# Tuning a minibinder against a Bacteroidota four helix bundle protein

The target, a four helix bundle protein from Bacteroidota: MEYIELEVWKESRIWVNNLYEITKKFPKDELYRLTSQMRRSAVSIPSNIAEGCGRRTSADTIQFLHVSRGSLYELETQLYLALDQNYVETEKHQILLSQILKCKKLLNGFINYYKIDKL

The starting binder, 63 residues long: DDDFDMELDEEEVKSPKARKELKAFKAWKKKAKASGSPAAEKALREEGPKLYKKIFHPILYNQ

The site centers on the target helix that runs through Lys105, Leu106, Gly109, Phe110, Tyr113 and Ile116, together with Glu5, Leu6 and Glu7 near the target's N-terminus. The binder lays its second helix across this surface, while its N-terminal loop passes target Lys105.

All structures and outcomes here come from computational prediction, and none is measured in an experiment. Each variant is made from, and compared with, the parent sequence, meaning the best design so far.

## The second helix and the loop beside target Lys105

Is the L8V, L60K variant predicted to bind the target more strongly? No, it appears to bind more weakly. In the parent, loop residue Leu8 rests on target Lys105 and Leu106. Leu60, late in the second helix, lies against target Phe110 and Tyr113 and forms a backbone hydrogen bond with target Glu7. The variant has no reliable modelled pose. A charged lysine probably suits those aromatic rings poorly, but the shorter valine may also cost some packing.

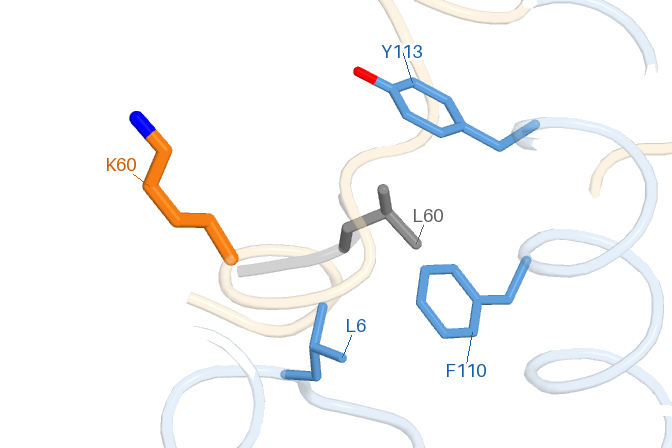
L60K, overlaid on the parent's pose near target Leu6, Phe110 and Tyr113, with the old side chain gray, the new one orange and target residues blue. These views use one predicted model apiece and draw its polar contacts as dashes; the text goes by what most predictions agree on, which may be fewer bonds.

Would P49V with L60I be a step backward for this binder? Yes, predicted binding worsens. The parent's Pro49, in the second helix, meets target Ile116, and the variant cannot be placed with confidence. Isoleucine keeps position 60 hydrophobic but branches closer to the backbone, so shape may matter beside target Phe110 and Tyr113. The proline mutation could equally be responsible.

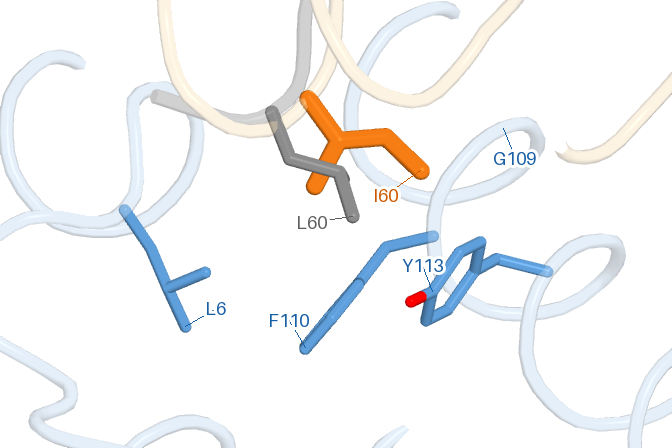
L60I beside target Leu6, Gly109, Phe110 and Tyr113.

With L60Y and Y61H, does the binder become less sticky toward the target? Yes, it is predicted to be less sticky. Binder Tyr61 originally leans on target Glu5 and Leu6. Histidine offers them a smaller, more polar ring, while tyrosine at 60 needs more room than leucine. Either could spoil the fit, though the new contacts are too uncertain to tell.

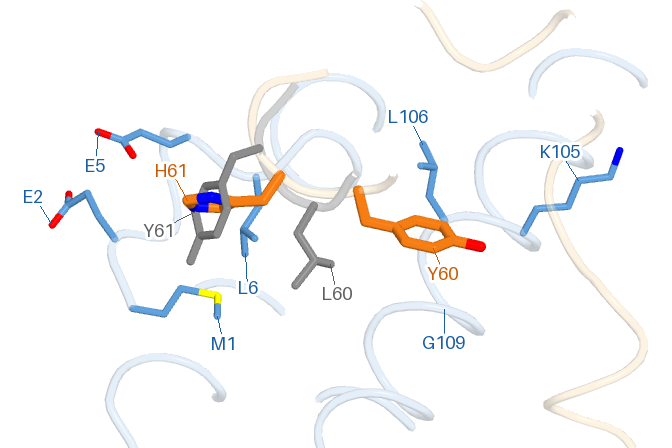
L60Y and Y61H among target residues including Glu5, Leu6, Leu106 and Gly109.

Does E12D weaken binding? No, predicted binding looks unaffected, and the parent stays as it is. Glu12, in the binder's loop, lies along target Lys105 and forms a salt bridge with it. Aspartate is shorter but keeps the negative charge, which may be enough, although this variant's pose is too doubtful to confirm the bridge.

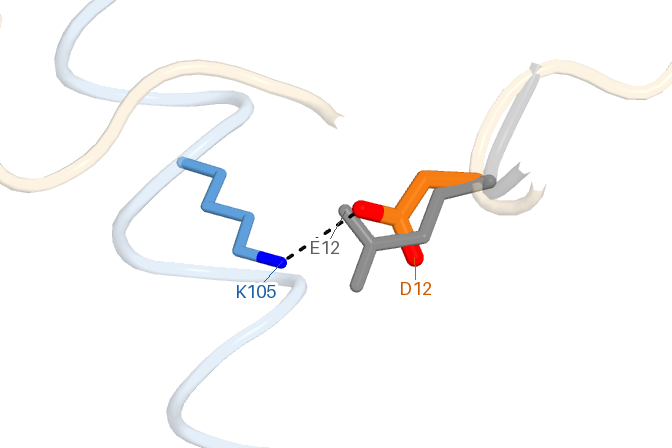
E12D next to target Lys105.

Does I59H compromise recognition of the target? Yes, modelled recognition suffers. Ile59, in the second helix, only grazes target Glu7, and the histidine variant settles into no dependable pose. So faint a contact does not explain the loss, but this single mutation shows that the position matters to the prediction.

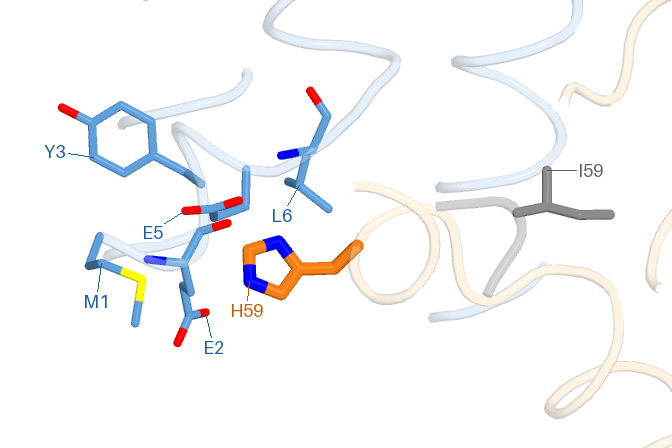
I59H, overlaid on the parent's pose near target Met1, Glu2, Tyr3, Glu5 and Leu6.

Is the D9E, N62H variant predicted to improve on the parent sequence? No, the two are roughly equal, and neither mutation is kept. The parent's loop residue Asp9 pairs with target Lys105, and Asn62, just past the second helix, brushes target Glu7. The new arrangement is uncertain, but preserving a charge and altering a marginal contact would plausibly change little.

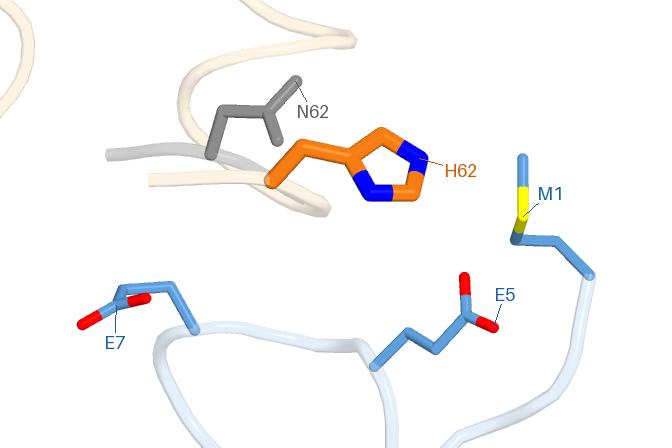
N62H near target Met1, Glu5 and Glu7.

Is the E12D, F56M variant predicted to bind more strongly? Yes, it appears to, and it becomes the parent sequence. Binder Asp12 keeps the salt bridge to target Lys105 but gives up glutamate's packing there. In the second helix, Phe56 pressed on target Gly109 and Tyr113, whereas Met56 touches them only lightly. Meanwhile binder Tyr52 gains contact with target Tyr113, and binder Leu60 with target Gly109.

Glycine has no side chain, so a partner helix can approach it closely, and a flexible methionine may let its neighbors settle better than a rigid ring does. Since E12D alone makes little difference, F56M is the likelier source of the gain.

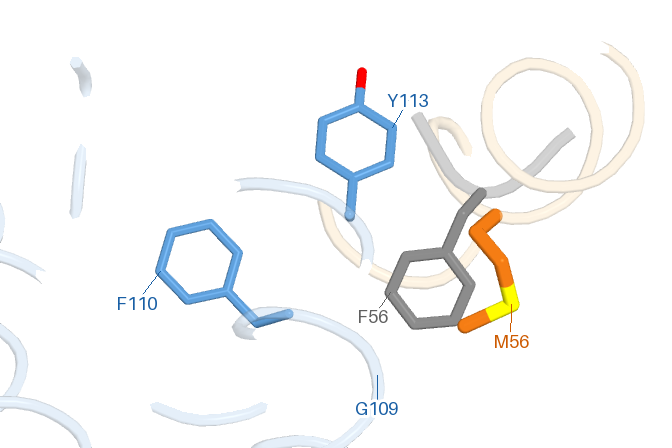
F56M facing target Gly109, Phe110 and Tyr113.

## The N-terminal loop and the tip of the second helix

Would D2A be a step backward? No, the prediction is more like standing still, and the mutation is not kept. Neither aspartate nor alanine holds a steady target contact this near the binder's N-terminus. Elsewhere, binder Phe4 reaches target Ile116 and binder Glu7 hydrogen bonds to target Asn108, while binder Met6 leaves target Leu101. These shifts bring no clear net benefit.

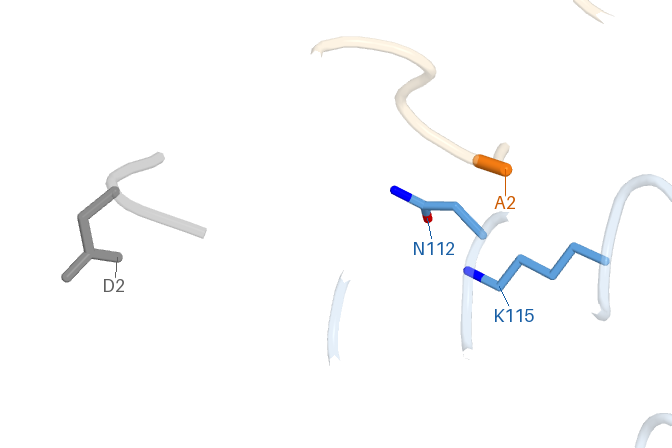
D2A near target Asn112 and Lys115, with the parent overlaid on the variant's pose.

With M6F and E21L, does the binder become less sticky? No, it is predicted to become stickier, and both mutations join the parent sequence. Loop residue Met6 lay against target Leu101, but Phe6 has no lasting target contact. Neither does position 21 in the first helix, before or after.

The new contacts come from binder Phe4, which now nestles against target Lys115, Ile116 and Leu119, while the packing recently gained by binder Tyr52 and Leu60 disappears. The mutations may act indirectly, shaping the binder so that Phe4 reaches this largely nonpolar patch. Neither can be credited alone.

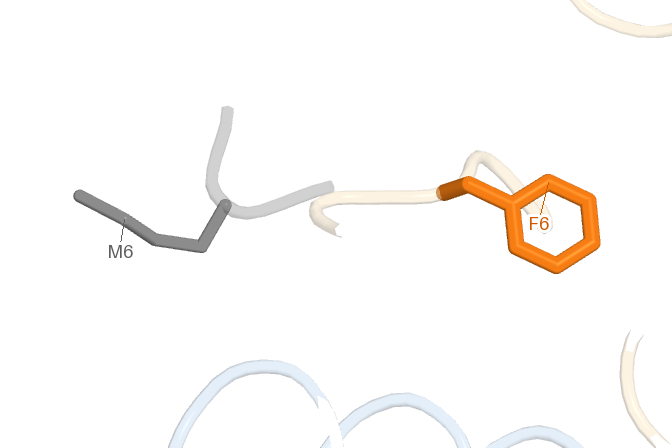
M6F, with the parent overlaid on the variant's pose and no target residue close enough to draw.

Does D9G weaken binding? No, computed binding looks about the same, and the parent retains Asp9. Glycine removes this loop position's salt bridge to target Lys105 and puts nothing in its place. Binder Asp12 pairs with the same lysine, which may make the bridge from position 9 dispensable.

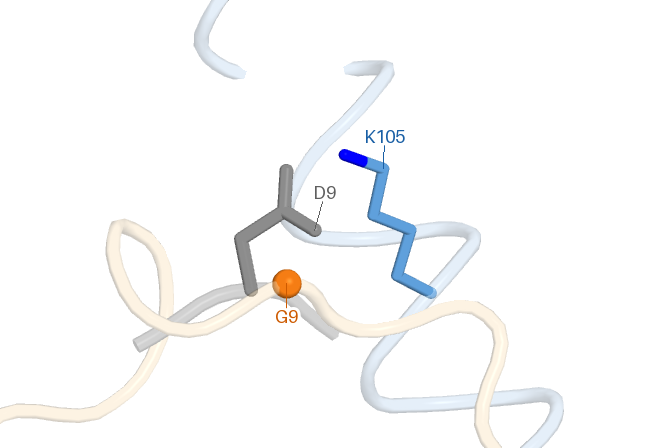
D9G beside target Lys105.

Do L60E and Y61L compromise recognition of the target? Yes, predicted recognition is severely compromised. In the parent, Leu60 covers target Phe110 and Tyr113, and Tyr61 sits on target Met1 and Leu6. No trustworthy pose emerges for the variant. Burying a carboxylate against aromatic rings is generally costly, and leucine at 61 lacks tyrosine's broad face, so both mutations may contribute.

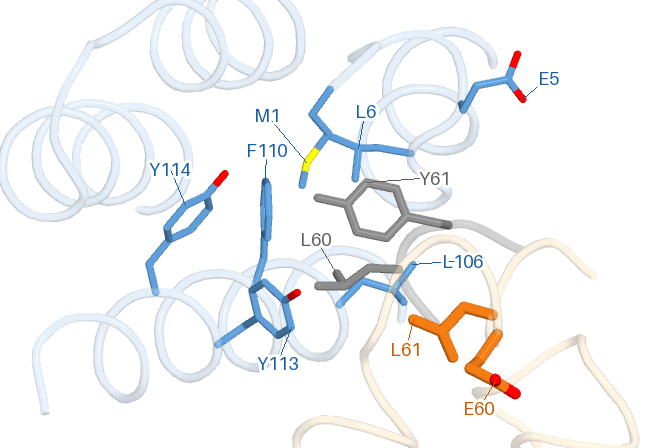
L60E and Y61L, overlaid on the parent's pose near target residues including Met1, Leu6, Phe110 and Tyr113.

Is the D5N, D12L variant predicted to be an improvement on the parent? No, it is a step backward. Binder Asp5 skims target Asn112, and Asn5 makes no steady contact. Leu12 trades the salt bridge with target Lys105 for packing against Lys105 and Leu106. Other loop contacts also go: binder Glu7 with target Lys105, binder Leu8 with target Leu106, and the salt bridge from binder Lys14 to target Glu11. An acid at 12 may help position the whole loop, though D5N could share the blame.

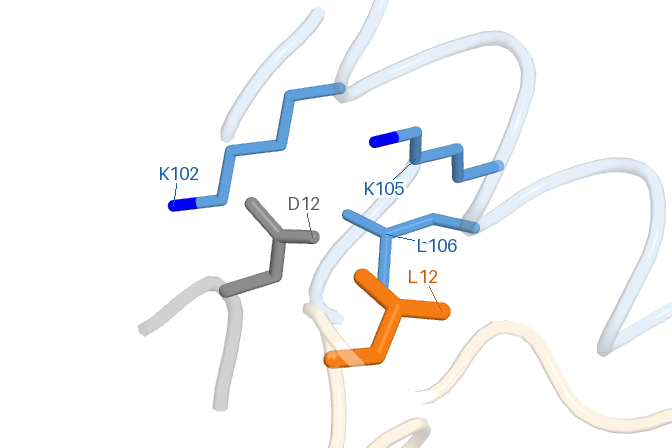
D12L near target Lys102, Lys105 and Leu106.

Is the F4R variant predicted to bind more strongly? No, it appears to bind more weakly. Binder Phe4 fits among target Asn112, Lys115, Ile116 and Leu119, whereas Arg4 finds no stable partner. Binder Glu7 also loses its hold on target Lys105 and Asn108. The ring probably anchors the loop on hydrocarbon surface, a job ill suited to a positive side chain near target Lys115.

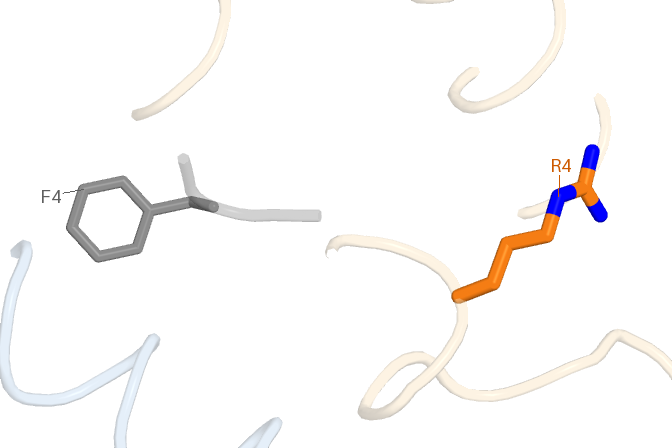
F4R, with the parent overlaid on the variant's pose and no target residue close enough to draw.

## The second helix around target Tyr113

Would H57V with I59R be a step backward for this binder? Yes, predicted binding worsens greatly. Binder His57 lies against target Tyr113 and hydrogen bonds to it, a bond that valine's side chain cannot make. Binder Ile59 lightly touches target Glu7 and Leu106, and arginine there could bring positive charge toward target Lys102 and Lys105. Both explanations are tentative, since the variant has no reliable pose.

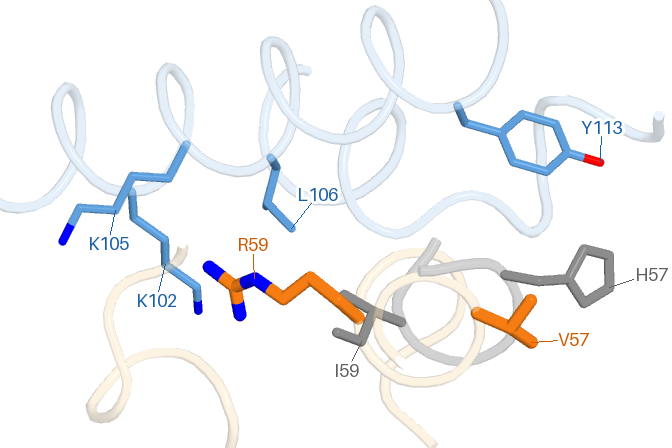
I59R and H57V with target Lys102, Lys105, Leu106 and Tyr113.

With P58K, does the binder become less sticky toward the target? No, it is predicted to become far stickier, and this variant becomes the parent sequence. Neither proline nor lysine at 58 makes a steady target contact, but binder Tyr52 gains a hydrogen bond to target Asn112. Proline lacks the backbone NH that a regular helix needs. Replacing it probably steadies the stretch of the second helix that presents Met56, His57, Leu60 and Tyr61, so the gain may owe more to losing proline than to adding lysine.

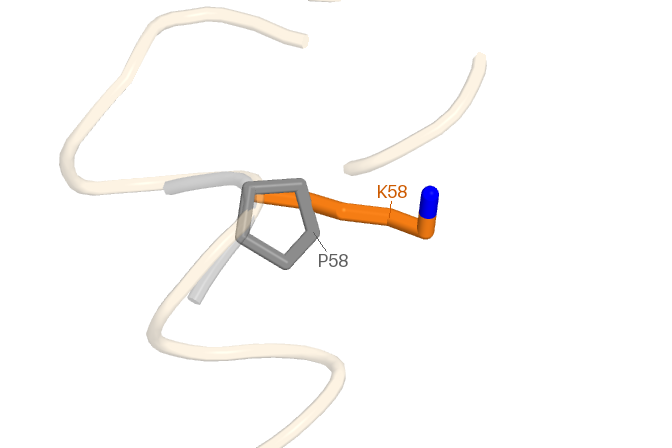
P58K, with no target residue close enough to draw.

Do K53L and I59Y weaken binding? Yes, the prediction is much weaker. Binder Lys53 stretches over target Tyr113 and Ile116 and ends in a salt bridge with target Asp117. Leucine could supply the hydrocarbon but not the charge. Tyrosine also puts a large ring at 59, where histidine alone is unfavorable. The variant cannot be placed with confidence, and the two effects cannot be separated.

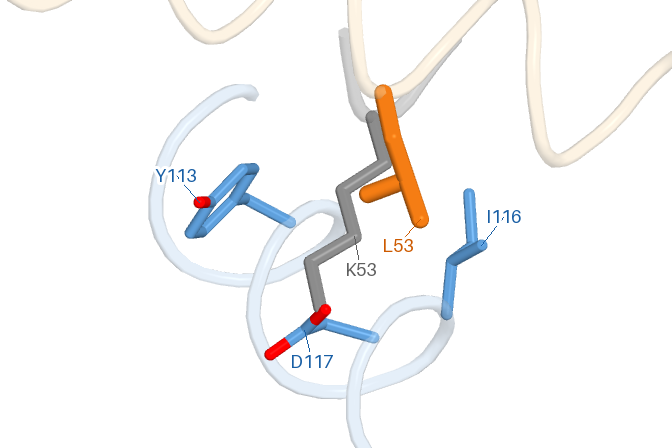
K53L beside target Tyr113, Ile116 and Asp117.

## The whole interface

The best design overall carries M6F, E12D, E21L, F56M and P58K, and is predicted to bind far better than the starting binder, with a confidently modelled interface.

Its sequence: DDDFDFELDEEDVKSPKARKLLKAFKAWKKKAKASGSPAAEKALREEGPKLYKKIMHKILYNQ

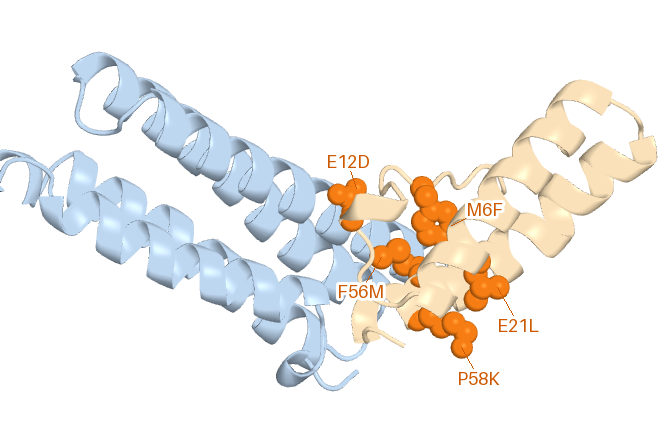
The final complex, with the target pale blue, the binder pale orange and the side chains that differ from the start as orange spheres.

Against this target, the predictions favor a helix lying across target Gly109, Phe110, Tyr113 and Ile116, with flexible methionine at binder position 56 and no proline at 58. On that helix, Tyr52 and His57 supply rings that hydrogen bond to target Asn112 and Tyr113, Lys53 reaches target Asp117, and Leu60 and Tyr61 cover nonpolar surface. Every variant that replaces binder Leu60 or Ile59 fares worse, so charged or bulkier residues there look risky, although only I59H is tested alone.

In the binder's loop, the predictions favor a hydrophobic ring over arginine at position 4, facing target Ile116 and Leu119, and probably an acid at 12 for target Lys105. The acids at binder positions 2 and 9 appear optional. Positions with no target contact also deserve attention, since the favored residues there seem to help the contacting side chains reach their partners.